The target is a tetratricopeptide repeat protein from Gammaproteobacteria, possibly one domain of a longer chain.

Target sequence: MSAPHLVVDKQAAEQGDSSAQNELGVRYADGEDVPQNDRIAAIWLRKAAEQGNPSAHLNLGGVYERGQGVPQDYKLAYVWYSIATANGTIFGKTSQDNVAKKLTPAELAAAQTLAAQYFEKYQPKQ

The binder is a nanobody of 114 residues, numbered sequentially rather than by an antibody scheme.

Starting binder: QVQLQESGGGLVQAGGSLRLSCAASGSISSFEAAGWYRQAPGKQREFVAISRPETTRYAGSVKGRFTISRDNAKNTVYLQMNSLEPEDTAVYYCNVRMNFARYWGQGTQVTVSA

Backbone model:
Amino acid sequence: MSAPHLVVDKQAAEQGDSSAQNELGVRYADGEDVPQNDRIAAIWLRKAAEQGNPSAHLNLGGVYERGQGVPQDYKLAYVWYSIATANGTIFGKTSQDNVAKKLTPAELAAAQTLAAQYFEKYQPKQ
Amino acid sequence: QVQLQESGGGLVQAGGSLRLSCAASGSISSFEAAGWYRQAPGKQREFVAISRPETTRYAGSVKGRFTISRDNAKNTVYLQMNSLEPEDTAVYYCNVRMNFARYWGQGTQVTVSA
Repeated sequence: MSAPHLVVDKQAAEQGDSSAQNELGVRYADGEDVPQNDRIAAIWLRKAAEQGNPSAHLNLGGVYERGQGVPQDYKLAYVWYSIATANGTIFGKTSQDNVAKKLTPAELAAAQTLAAQYFEKYQPKQ
Repeated sequence: QVQLQESGGGLVQAGGSLRLSCAASGSISSFEAAGWYRQAPGKQREFVAISRPETTRYAGSVKGRFTISRDNAKNTVYLQMNSLEPEDTAVYYCNVRMNFARYWGQGTQVTVSA
């Protein structure tokens, strides 16, 4: 069975288009015209997030919060939600606050330090 | 936690129509995706339709015959199924995704007789 637009979108994702990477990750997360697969979804979402895609920052936060395709990690969830919040996503702050409640004070302080580092590193590129 | 309750399944003759409903607890205006999947006897669960805030997509086998919609006031997702064919016979499942957590309904049987 062929899905020509899926082939083109996958090519764009492989060429580094962060919007295509985020969309491909979401497609695998939902099982839309591909077998549902959380591990593959997380891989593509991370690639998009590391290129500064704002939707992918929020999505990757959710992936770590739920442990879908990766081991659950509330500290990394906090980090990616913080970046999503700083870049103005609608759900970033609420999600950030919810996972912060699951961290010890030491874990939260470490996550805030890492979030500041990631915020500088993973902004959109020109 | 989101709870989903499906209804509207049943027995229908080929060429007929059914409307499936999926009532969600909590507000569906905040969900990232809402969709319908189906599983025929002896087959894997397959995608049918999905509604995202900016896009709506359908499996090729149902495009033009099925319509997904939602009513935010009733916290309900619908699947209108027209021109039903025997190969549409399956258990239909509602699914929503919120903050990457997925929630499934129990399923509703749709049987299409020749």

The site has two neighboring parts. The target's D30, E32, D33 and D38 form an acidic stretch, while its A29, L45, N59, G62 and V63 form a largely nonpolar helical patch, with R66 and Q68 nearby. The binder meets the acids with R52 and R57 in CDR2 and R97 and R102 in CDR3, and rests F100, also in CDR3, on the patch.

All structures are computed, and every statement about binding is a prediction from a modeled interface, not a measurement. Each mutant is compared with the working design, the best sequence up to that point.

## Mutant 1: positions 100 and 101

The variant with F to W at position 100 and A to G at position 101 is predicted to bind about as well as the starting design. Tryptophan keeps the helical patch and adds target V26, but the backbone hydrogen bond to target Q68 disappears. Glycine only grazes target R66, where alanine packed, and binder I50 gains contact with target E32. Gains and losses may cancel, and neither substitution is kept.

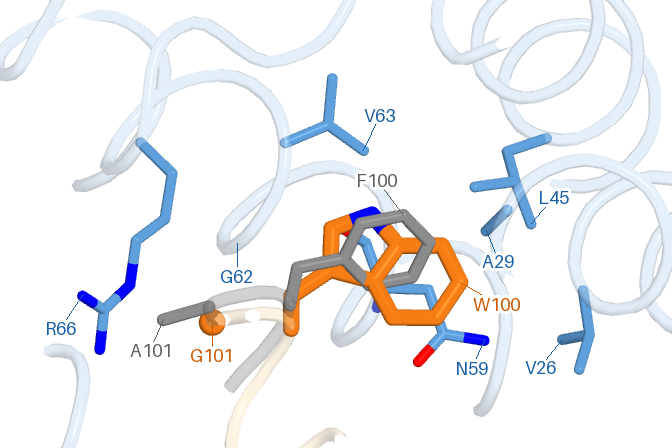
F to W at position 100 and A to G at position 101 near target V26, L45 and R66, with old side chains gray, new ones orange and target residues blue. In every panel, a dashed line is a polar contact in that particular model; some don't hold up in repeat predictions, and the text doesn't count them.

## Mutant 2: position 102

For this binder, R to K at position 102 hinders predicted binding. Arginine forms both a salt bridge with target D38 and a hydrogen bond to the backbone of target A29. The lysine mutant cannot be placed reliably. Since the charge is preserved, arginine's broad, branched tip probably matters too.

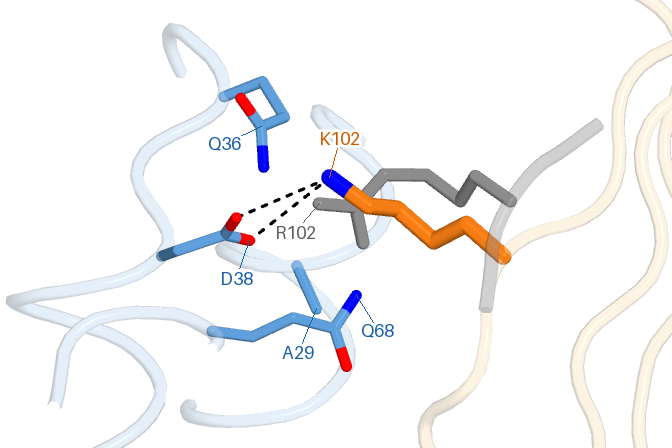
R to K at position 102, with target A29, Q36, D38 and Q68.

## Mutant 3: positions 33 and 100

A to F at position 33 with F to L at position 100 likely makes a far poorer binder. The CDR1 alanine lies at the edge of target D30, and the original phenylalanine covers the helical patch. Crowding at one position or reduced coverage at the other could be responsible, but there is no dependable pose to tell us.

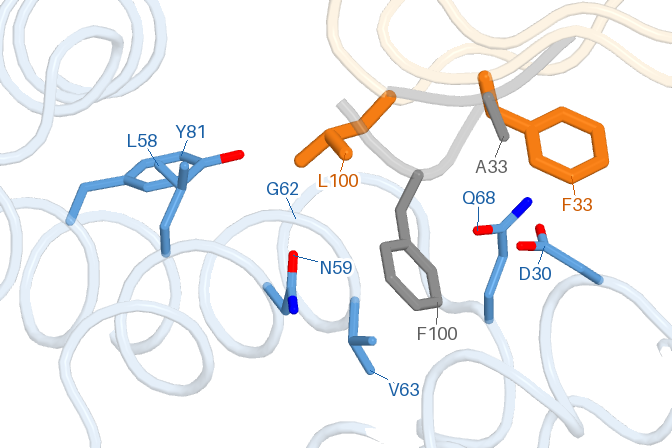
A to F at position 33 and F to L at position 100, overlaid on the earlier pose near target D30, N59 and V63.

## Mutant 4: position 57

With R to S at position 57, binding is predicted to be looser than in the working design. Arginine packs against target E32 and forms a salt bridge with it, despite lying near the positive target R27. The mutant's placement is uncertain, but a short, neutral serine presumably cannot replace that pairing.

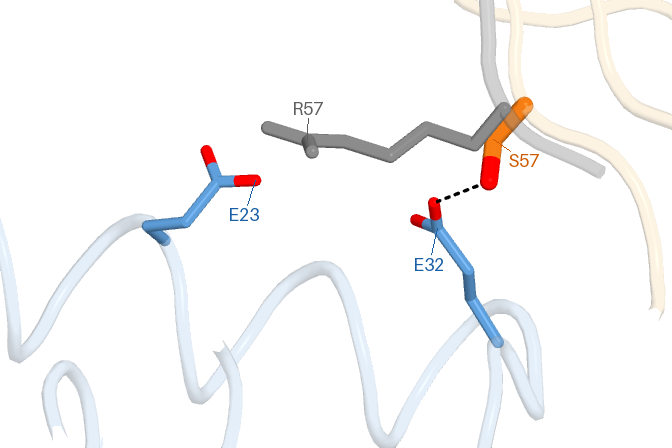
R to S at position 57, with target E23 and E32.

## Mutant 5: positions 57 and 102

R to N at position 57 together with R to S at position 102 is a large predicted regression. The arginines that pair with target E32 and D38 are both removed, and no clear pose emerges. This fits a need for positive partners along the acidic stretch, although the two effects cannot be separated.

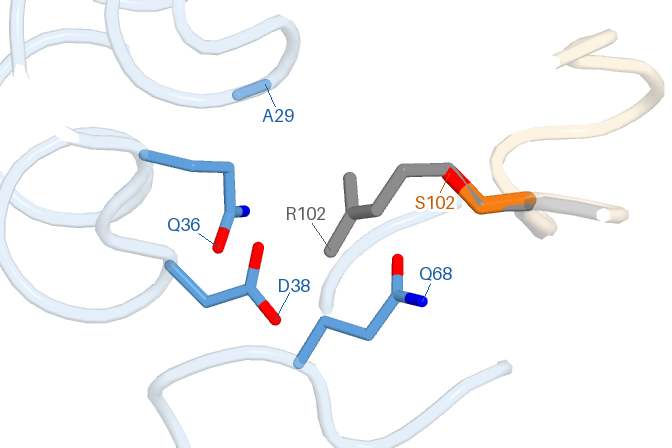
R to S at position 102, overlaid on the earlier pose near target A29 and D38.

## Mutant 6: position 100

After F to W at position 100 alone, modeled binding rises sharply. Tryptophan touches the same five patch residues as phenylalanine and keeps the backbone hydrogen bond to target Q68, while binder I50 gains packing against target E32. The larger ring plausibly covers the patch more fully. Comparison with mutant 1 suggests that glycine at position 101 masked this benefit. W100 enters the working design.

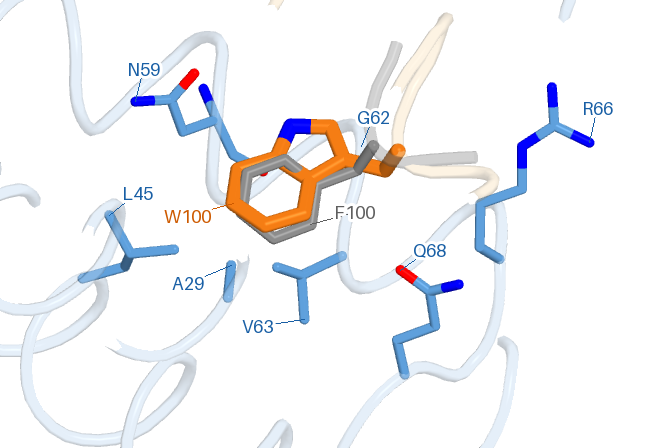
F to W at position 100, with target A29, L45, N59, G62 and V63.

## Mutant 7: positions 30 and 55

The variant with S to P at position 30 and T to N at position 55 is a stronger predicted binder. These positions, in CDR1 and CDR2, make no consistent target contact on either side of this comparison, though binder W100 now reaches target R66. Proline may stiffen its loop, but the contacts do not show which substitution helps. Both are carried forward.

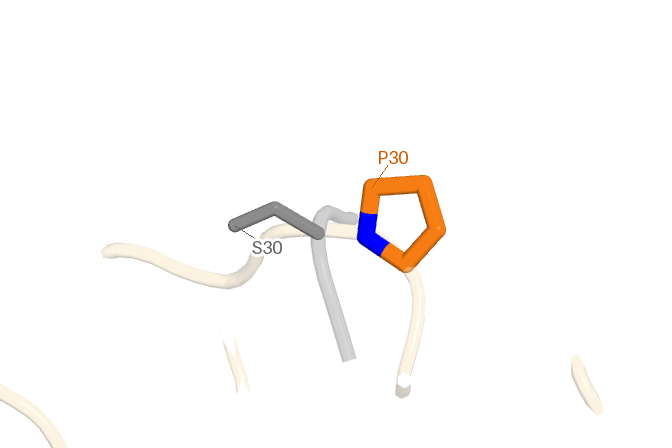
S to P at position 30, with no target residue close enough to draw.

## Mutant 8: position 101

For this binder, A to Y at position 101 is predicted to be about neutral. Alanine now only brushes target R66 and Q68, whereas tyrosine packs against that arginine. An added contact need not bring a net gain, and the working design keeps alanine.

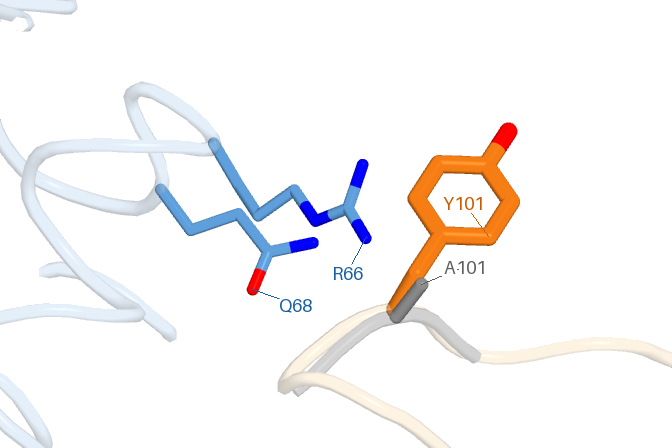
A to Y at position 101, with target R66 and Q68.

## Mutant 9: position 57

R to L at position 57 is expected to give a much poorer binder. Leucine offers nonpolar bulk but cannot form arginine's salt bridge with target E32, and its pose is unresolved. Any relief from repulsion by target R27 apparently fails to repay that loss.

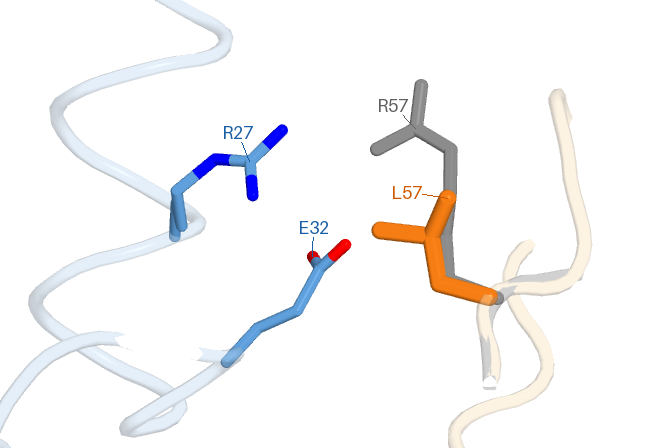
R to L at position 57, overlaid on the earlier pose near target R27 and E32.

## Mutant 10: positions 100 and 102

With W to M at position 100 and R to K at position 102, the computed outcome is looser binding. Methionine retains target N59, G62 and V63 but loses A29, L45 and R66. Lysine keeps the salt bridge to target D38 without the hydrogen bond to the target A29 backbone. Each replacement thus does part of the old job, and new packing of binder A101 against target R66 does not appear to compensate.

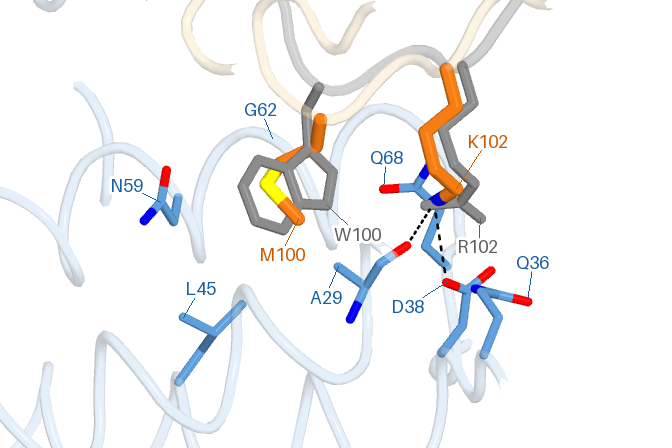
W to M at position 100 and R to K at position 102, with target A29, D38, L45 and N59.

## Mutant 11: position 100

W to N at position 100 is a large step backward in predicted binding. The binder adopts a different pose, in which this residue makes backbone hydrogen bonds with target N22 and N59 and no longer packs against the patch. A small polar side chain seems poorly suited to this mostly nonpolar surface.

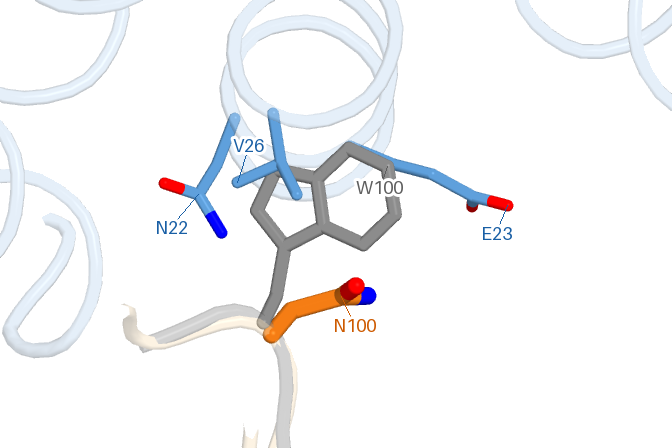
W to N at position 100, with the old binder overlaid on the new pose near target N22, E23 and V26.

## Mutant 12: positions 30 and 100

After P to S at position 30 and W to F at position 100, modeled binding falls steeply. Neither residue at position 30 holds a stable target contact here. Phenylalanine keeps the patch but loses target R66. Mutant 6 suggests that the smaller ring contributes to the decline, though losing proline may also matter.

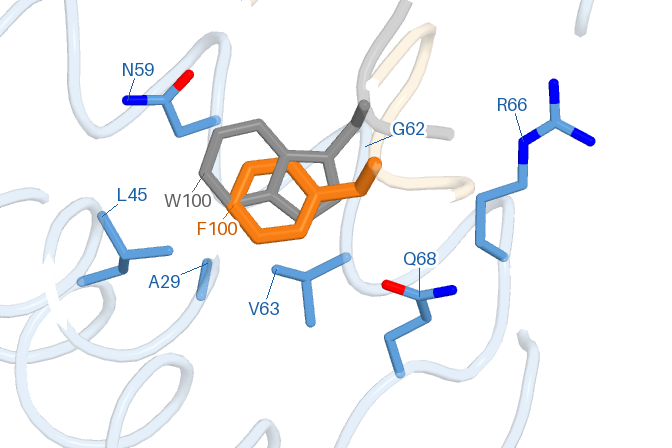
W to F at position 100, with target L45, V63, R66 and Q68.

## Mutant 13: positions 57 and 58

The variant with R to I at position 57 and Y to L at position 58 is a far weaker predicted binder. Isoleucine cannot pair with target E32 as arginine does, while the neighboring tyrosine only skims target D33 to begin with. No trustworthy pose is available. The result agrees with the earlier losses of R57 and leaves the role of position 58 open.

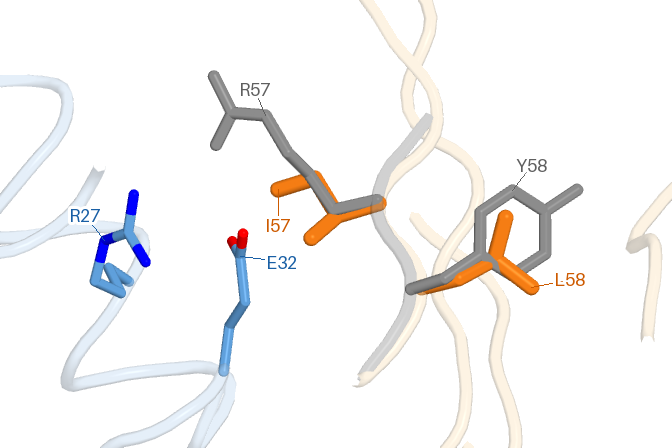
R to I at position 57 and Y to L at position 58, overlaid on the earlier pose near target R27 and E32.

## Mutant 14: position 100

For this binder, W to Y at position 100 greatly hinders predicted binding. Tryptophan spans the patch and hydrogen-bonds to target Q68, whereas the tyrosine mutant has no well-defined placement. An aromatic ring alone seems insufficient; tyrosine's shape or its hydroxyl may fit this surface badly.

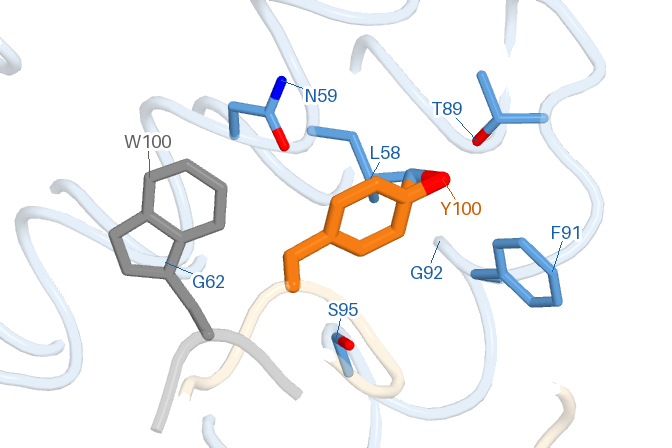
W to Y at position 100, with target L58, N59, G62 and F91.

## Mutant 15: positions 33 and 100

A to T at position 33 with W to F at position 100 is expected to make a much poorer binder. A branched side chain replaces the alanine beside target D30, and the ring serving the patch shrinks. The new contacts are uncertain. Losing tryptophan could account for the result, so we learn little about threonine itself.

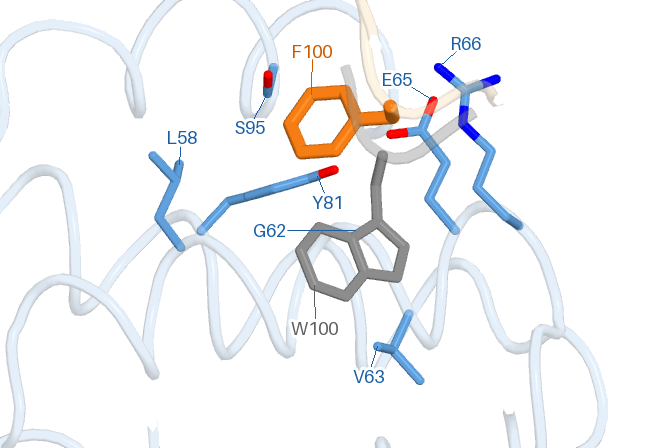
W to F at position 100, overlaid on the earlier pose near target G62, V63 and R66.

## Mutant 16: position 101

With A to G at position 101, binding is predicted to loosen. Alanine lightly touches target R66 and Q68, and glycine only the former. Elsewhere, binder W100 loses its packing against target R66, while binder R57 gains a hydrogen bond to target H5. Glycine's flexibility may unsettle the neighboring tryptophan, which would also explain mutant 1.

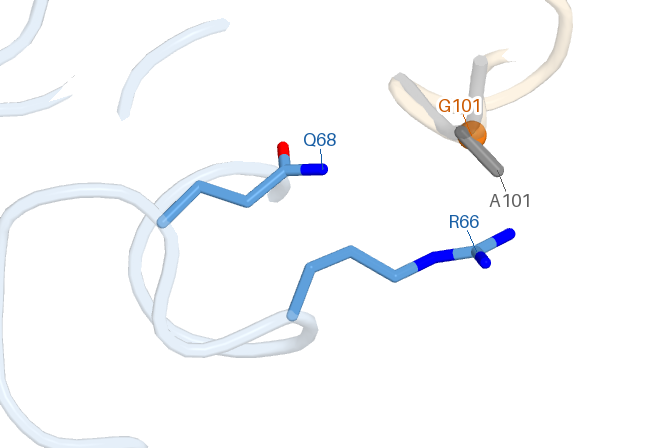
A to G at position 101, with target R66 and Q68.

## Mutant 17: position 98

M to V at position 98 is a predicted improvement on the working design. This CDR3 methionine has no persistent target contact, and valine only grazes target R66, but binder A101 now packs against that arginine. The benefit may be indirect, with the branched valine shaping the loop. V98 is kept.

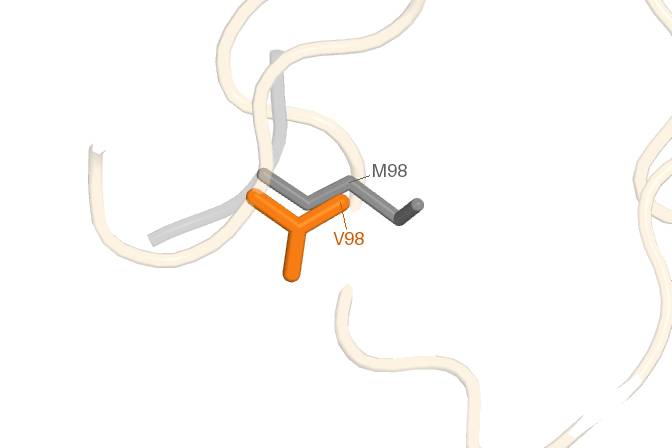
M to V at position 98, with no target residue close enough to draw.

## The resulting design

The best design overall is mutant 17, which carries S to P at position 30, T to N at position 55, M to V at position 98 and F to W at position 100. It is predicted to bind far better than the start, and its interface is modeled with confidence.

Final binder: QVQLQESGGGLVQAGGSLRLSCAASGSISPFEAAGWYRQAPGKQREFVAISRPENTRYAGSVKGRFTISRDNAKNTVYLQMNSLEPEDTAVYYCNVRVNWARYWGQGTQVTVSA

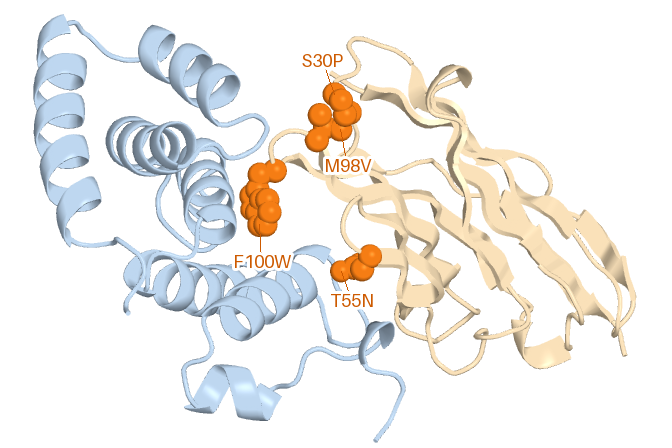
The final complex, with the target pale blue, the binder pale orange and the side chains that differ from the start as orange spheres.

## What this target wants

On the helical patch, the predictions favor tryptophan at binder position 100, where it covers target A29, L45, N59, G62 and V63 and reaches R66. Phenylalanine, tyrosine and asparagine each fare far worse. Leucine and methionine appear only in double mutants, both unfavorable.

Along the acidic stretch, they favor arginine at binder position 57 for target E32, and at position 102 for target D38 and the A29 backbone. Binder R52 and R97 add salt bridges to target D30, with binder Y37, F47 and I50 also meeting this stretch, although these five positions are untested.

Around these contacts, the predictions favor valine at binder position 98 and alanine or tyrosine at 101. Binder P30 and N55 are supported only as a pair, with the proline resting against target F91 in the final model. The substitutions to avoid are those that neutralize position 57, replace arginine at 102 even with lysine, give up tryptophan at 100, or put glycine at 101.